A methionine, set in a helix among other nonpolar side chains, marks the site that this nanobody addresses on a DUF86 domain-containing protein. Charged and polar residues lie around it. The structures and binding outcomes described here all come from a structure prediction model, and none is measured.

The target sequence is: MSKRDYRDSLLDIWREIKHIEQFSASVDYEELIEDEKTLYAIVRCFEVIGEAAKNIPEEIKEKYCQIPWKDMAGMRDKLIHEYFGVDHEILWETIKQQIPRLKMAYLKLLEDYKLKEFSI

The starting nanobody sequence is: EVQLVESGGGLVKPGGSLRLSCAASGFTFSDYRMAWFRQAPGKEREFVSAIGLVGKTYYADSVKGRFTISRDNAKNSLYLQMNSLRAEDTAVYYCARADWGFFNVGSEIYYYWGQGTLVTVSS

This is the structural model for those sequences.
Amino acid sequence: MSKRDYRDSLLDIWREIKHIEQFSASVDYEELIEDEKTLYAIVRCFEVIGEAAKNIPEEIKEKYCQIPWKDMAGMRDKLIHEYFGVDHEILWETIKQQIPRLKMAYLKLLEDYKLKEFSI
Amino acid sequence: EVQLVESGGGLVKPGGSLRLSCAASGFTFSDYRMAWFRQAPGKEREFVSAIGLVGKTYYADSVKGRFTISRDNAKNSLYLQMNSLRAEDTAVYYCARADWGFFNVGSEIYYYWGQGTLVTVSS
């Protein structure tokens, strides 16, 4: 079960964090919301993060409790249930406020599990 | 260190108005979603209003049309203009800053709170 190994899920989360950072780099709010292709790509990144977070063992989630695992796992449902489309201001806030903090917290986890060498 | 200090509370008659202020320090104010909550005696703390990074505003149904949230990023200040006040608006009002959310906008993402300012609406 190569794709479902929890270590694969840890790396999937890391990869998509970096994609969100890359796709949103050097743009302001207005530029981002007018770029439908990039918006869809970023929403997909969040969906992958959310699904991968469900596969992380509770032991790991407890050790790194500063990472909001429950919110990450639930965000696909919020994207679908709360709007017919994506709420752009909430998406922007998540990208600008949450992703940088998640990235920094996640680097420690990658080092502890010796996964940094597989990060892109 | 994050500090939020509310002011502007007081006693006001029904139908009256008050303007609450929240002075923020210890963080880059413009980077954060900010909110007002209130707690009446014997009740749970409840959401009143929020304002996001690009200025979109959110209101509880009970205050829509009567309350206006605003922010002044240059002064690191959050405001709540309360008009047409009612007895049920009597509460301690709290300024709050959001933290972790990931599309969650509920009260559980607000980890930093001021000490509150009392608003009493009475004849």

Numbering runs sequentially along each chain and follows no antibody scheme. The methionine is target M75, covered at the start by F102 and F103 of the binder's CDR3, while CDR1 and CDR2 meet an acidic patch formed by target D87, E89 and E93. Each candidate is made from, and compared with, the best design so far, called the reference.

The first candidate combines L53I in CDR2 with G101Q and F103L in CDR3, and predicted binding is improved. Binder Q101 keeps glycine's backbone hydrogen bond to target Q98 and adds a side chain that lies against Q98 and hydrogen-bonds to E93. Binder I53 gains contact with target W92 and E89. The smaller L103 stays against target M75, L79 and L91, and its backbone now bonds to T94. The contributions cannot be separated here, and all three mutations are carried forward.

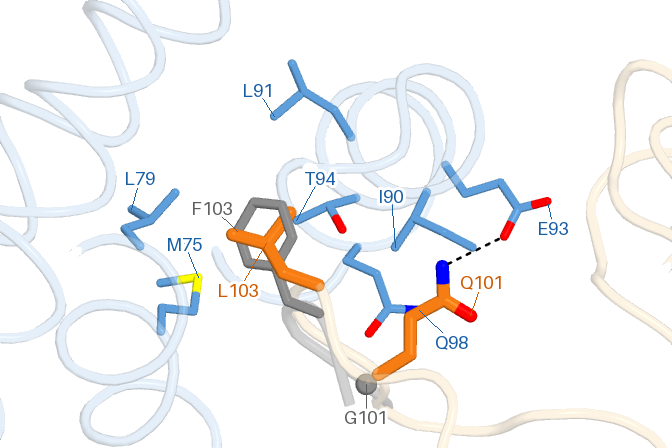
F103L and G101Q are shown near target M75, L79, E93 and Q98, with old side chains in gray, new ones in orange and target residues in blue. The close-ups each come from a single predicted structure, whose polar contacts are dashed; the text follows the consensus of the predictions, so the two can differ.

With A98P, at the base of CDR3, predicted affinity increases. Neither alanine nor proline makes lasting contact with the target, so the contacts offer no explanation. Proline restricts the backbone and may steady the loop. It joins the reference.

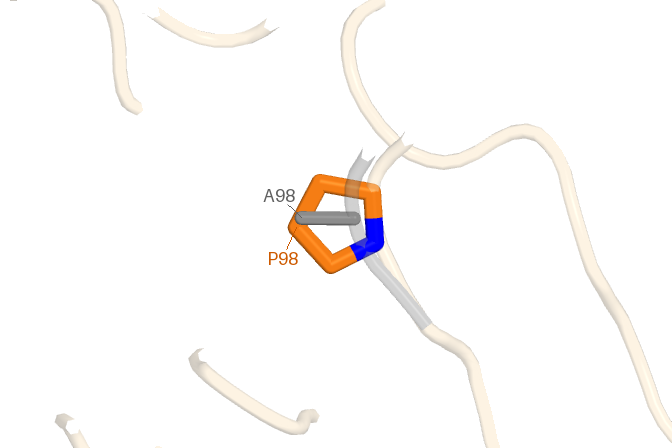
A98P is shown with no target residue close enough to draw.

The next candidate carries G52Y in CDR2 with W100E and L103V in CDR3. Predicted binding is greatly reduced, and the nanobody has no reliable placement. In the reference, W100 rests on target P68, R101 and L102, a largely nonpolar surface that glutamate would cover poorly. Valine shortens the reach toward target L79 and L91, and tyrosine adds bulk where glycine only grazes target E89 and E93. Any of these could be responsible.

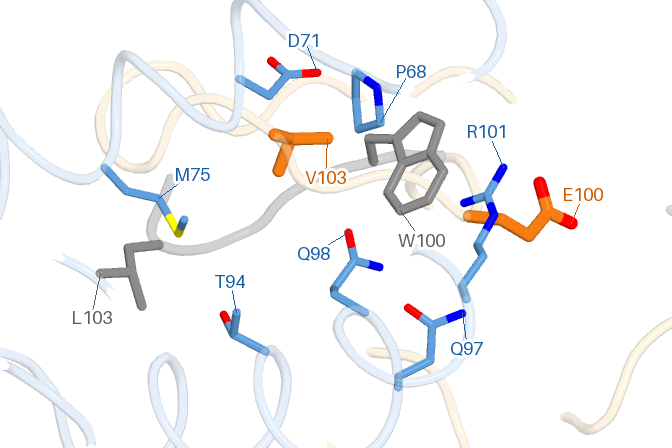
L103V and W100E appear with target P68, M75, T94 and R101.

Y32Q in CDR1 comes together with I53P and L103I, and predicted affinity decreases sharply. No dependable complex emerges, leaving the old contacts as the only guide. Binder Y32 lies against target Q97 and hydrogen-bonds to it. The backbone of I53 bonds to target E89 and E93, and proline has no amide hydrogen to offer a carboxylate. Isoleucine at 103 branches nearer the backbone and may fit differently beside target M75.

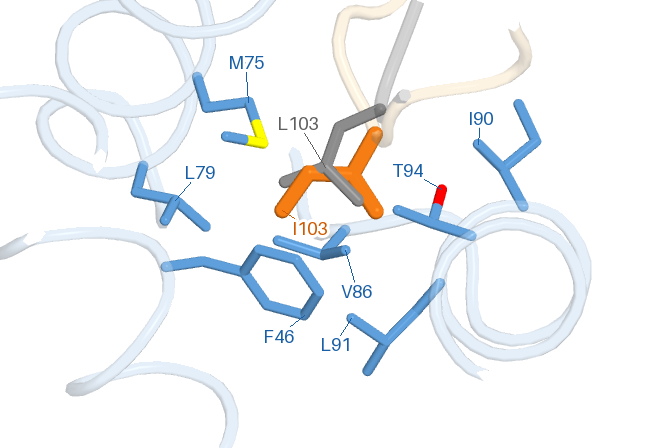
L103I is shown among target F46, M75, L79 and L91.

When I53L and Q101G restore two starting residues alongside W100L, predicted binding is much reduced. The binding geometry becomes uncertain. Glycine cannot supply the side-chain hydrogen bond to target E93, and leucine offers target P68 and R101 less surface than tryptophan does. The subtler change at binder position 53, beside target W92, may also contribute.

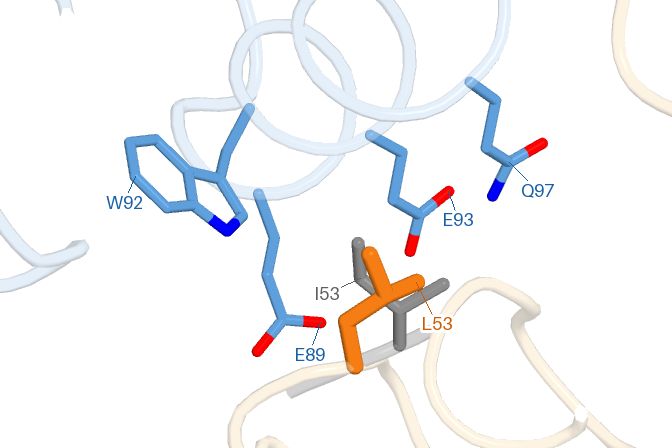
I53L is shown beside target E89, W92, E93 and Q97.

Pairing G55H in CDR2 with W100L brings a large decrease in predicted affinity, with no well-defined complex. The backbone of binder G55 hydrogen-bonds to target E89, possibly in a conformation that histidine adopts less readily. Loss of the broad indole ring at binder position 100 is an equally plausible cause.

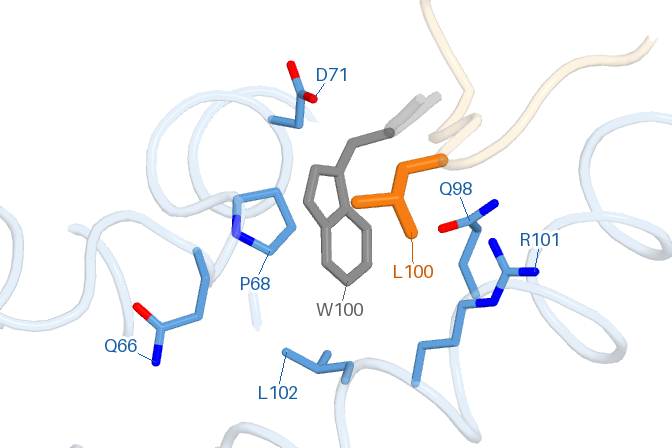
W100L appears with target P68, R101 and L102.

A candidate with V54L in CDR2 and F102L in CDR3 shows improved predicted binding. Binder L54 loses valine's backbone bond to target E89, but still touches Y29 and E89 and extends to W92. Binder L102 keeps target D71, M72, M75 and Q98 while giving up the ring's contacts with target P68, T94 and L102. Meanwhile, binder D31 and I53 replace Y32 against target Q97. An aromatic ring thus appears dispensable at 102, although either mutation could account for the gain. Both enter the reference.

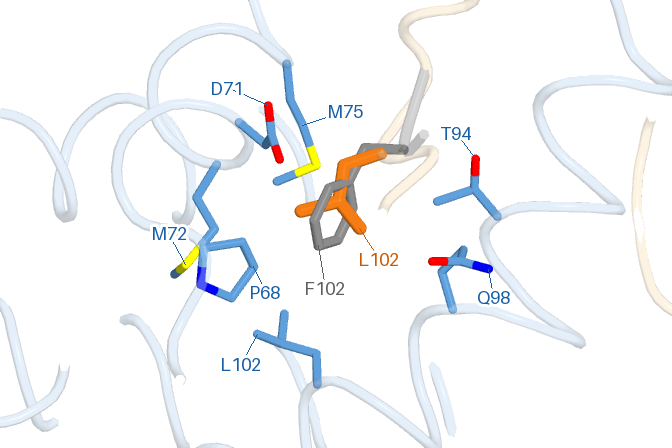
F102L is shown among target P68, D71, M72, M75 and Q98.

With L54M and W100E, predicted affinity decreases steeply, and the nanobody's position is unresolved. Methionine is more flexible than leucine and may sit less snugly against target Y29 and W92. Glutamate could in principle pair with target R101, but it sacrifices the flat face that tryptophan presents to that arginine and its nonpolar neighbors.

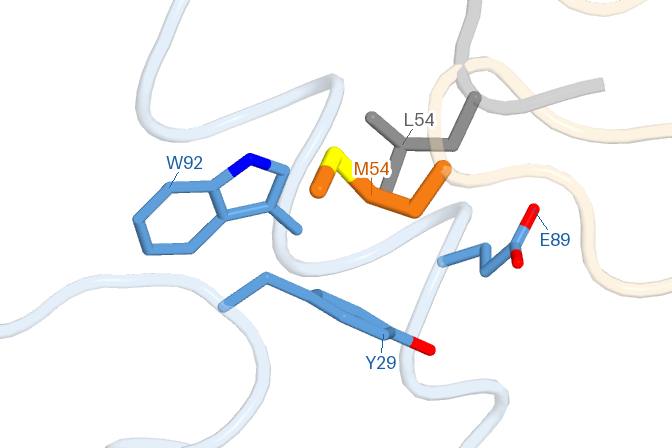
L54M is shown beside target Y29, E89 and W92.

R33F, I53W and Q101F place an aromatic residue in each CDR. Predicted binding is greatly reduced, and no trustworthy arrangement is found. All three original residues engage target E93: R33 by a salt bridge, I53 through its backbone and Q101 by a hydrogen bond. Large rings would probably crowd this carboxylate while depriving it of polar partners.

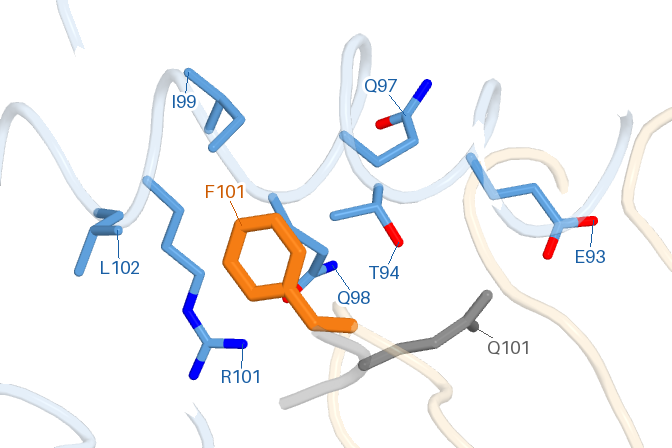
Q101F appears with target E93, T94, Q97 and Q98.

Y111K changes the far end of CDR3, and predicted affinity increases. Neither residue holds a steady contact with the target, so the cause is unclear, though an effect on loop shape or overall charge is possible. The reference now includes K111.

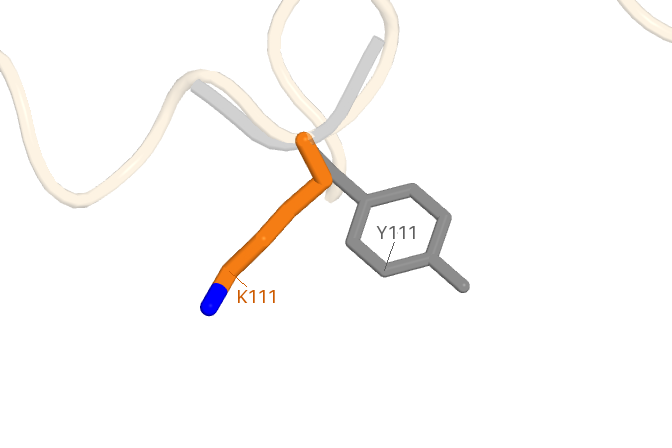
Y111K is shown without target residues, as none lies near enough.

For the combination of R33Y, L54I and L102G, predicted binding is strongly reduced, with no settled docking position. Tyrosine cannot reproduce the salt bridge to target E93, and glycine removes the side chain lying on target M72 and M75. Isoleucine changes the shape presented to target Y29 and W92, a milder alteration whose own effect is unknown.

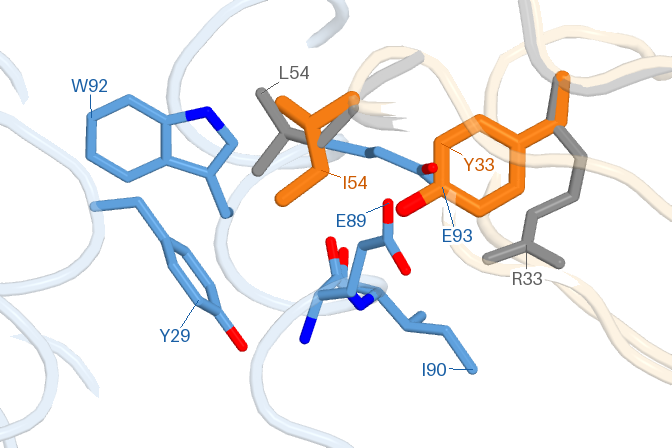
L54I and R33Y are shown with target Y29, E89, W92 and E93.

Another candidate joins R33L to K56R in CDR2 and N104T in CDR3. Predicted affinity decreases markedly, and the complex cannot be modelled with confidence. In the reference, K56 contacts target E89 and N104 leans on target K78. Their replacements keep broadly similar chemistry, so suspicion falls first on the charge lost beside target E93, though that mutation is not isolated.

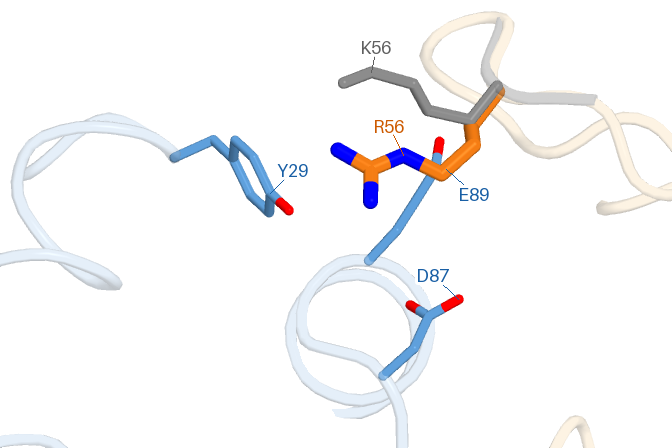
K56R appears near target Y29, D87 and E89.

L102V is tried alone, and predicted binding is greatly reduced. The nanobody no longer finds a convincing position. Valine is hydrophobic, but it is shorter than leucine and branches next to the backbone. Since both phenylalanine and leucine are accommodated here, the position probably needs enough length to reach target M72 and M75, or tolerates early branching poorly.

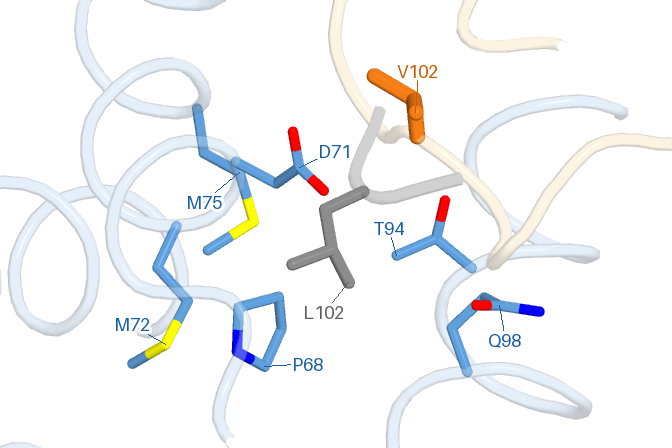
L102V is shown among target D71, M72, M75 and Q98.

W100L, Q101G and L103F together produce a large decrease in predicted affinity and leave the interface undefined. Binder G101 and F103 were both compatible with a bound arrangement at the start, when W100 was present. That points tentatively to lost tryptophan packing on target P68, R101 and L102, although the rest of the binder has also changed since then.

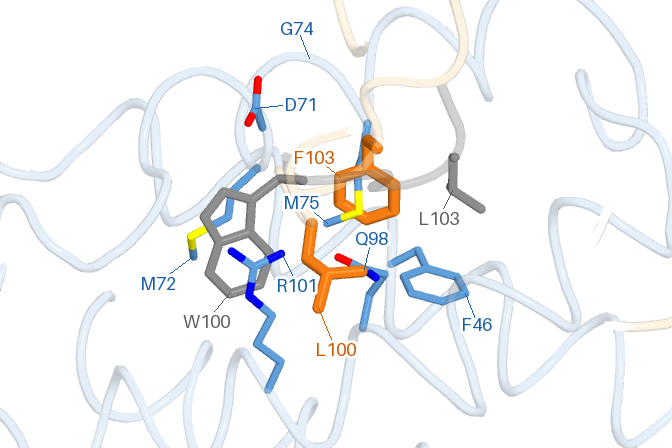
L103F and W100L appear with target F46, M75, Q98 and R101.

With Q101G as the only mutation, predicted binding is much reduced. A complex is still modelled, and glycine retains the backbone bond to target T94. However, the hydrogen bond to target E93 and the contacts with Q98 disappear, and binder I53 parts from target Q97. The glutamine therefore matters in its own right, probably by fastening CDR3 to this helix.

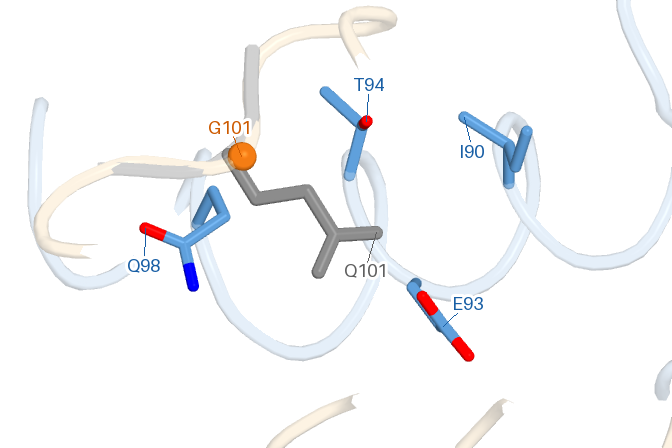
Q101G is shown with target I90, E93, T94 and Q98.

D99Y alters CDR3 just ahead of the tryptophan, and predicted affinity decreases sharply, with no reliable binding mode. Binder D99 holds target R101 through a salt bridge and a backbone hydrogen bond. Tyrosine removes the complementary charge and adds bulk, either of which could disrupt that pairing.

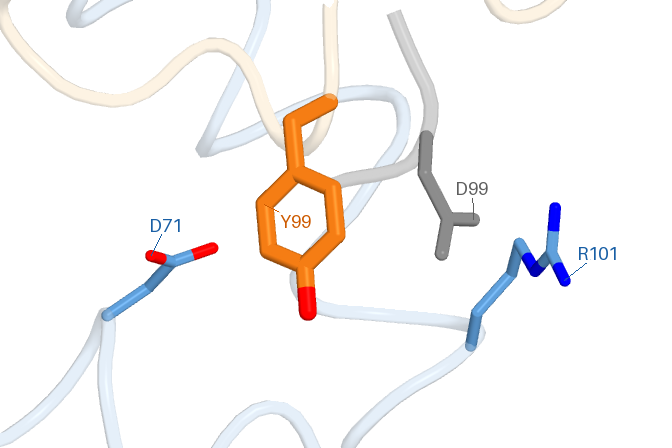
D99Y appears beside target D71 and R101.

The single mutation R33H leaves predicted binding greatly reduced and the nanobody's placement in doubt. Histidine is shorter than arginine and mostly uncharged at neutral pH, making it a poor salt-bridge partner for target E93. A need for a long, positive side chain would also fit the candidates carrying phenylalanine, tyrosine or leucine here.

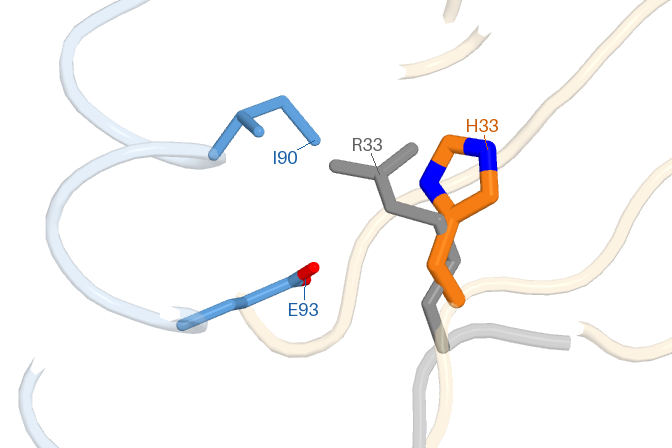
R33H is shown near target I90 and E93.

The best design overall is the reference bearing L53I, V54L, A98P, G101Q, F102L, F103L and Y111K. Its predicted binding is greatly improved over the start, and its interface is modelled with confidence.

Its sequence is: EVQLVESGGGLVKPGGSLRLSCAASGFTFSDYRMAWFRQAPGKEREFVSAIGILGKTYYADSVKGRFTISRDNAKNSLYLQMNSLRAEDTAVYYCARPDWQLLNVGSEIYKYWGQGTLVTVSS

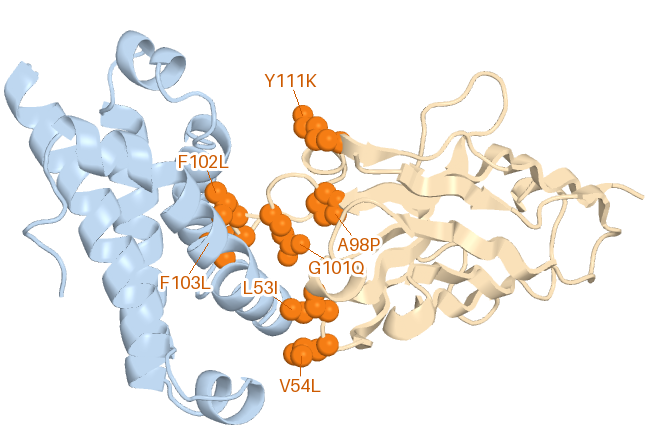
The whole final complex is shown with the target in pale blue, the binder in pale orange and the side chains that differ from the start as orange spheres.

The predictions favor a binder that covers the nonpolar patch around target M75 and satisfies the charges beside it. Single mutations give the firmest guidance: arginine at binder position 33 and glutamine at 101 to engage target E93, aspartate at 99 to pair with target R101, and a hydrophobic side chain with leucine's reach at 102. Binder P98 and K111 are also favored, although neither makes steady contact.

Evidence from combined mutations is less direct. It supports leucine at binder position 103 against target M75, L79 and L91, and isoleucine and leucine at 53 and 54 along the helix bearing target E89, W92 and E93. It also supports tryptophan at 100 over target P68, R101 and L102, since every candidate replacing it has far lower predicted affinity. The predictions disfavor removing either salt bridge and shortening binder residue 101 or 102. More tentatively, they disfavor crowding target E93 with rings, putting proline at binder position 53, or placing bulky side chains at the CDR2 glycines 52 and 55.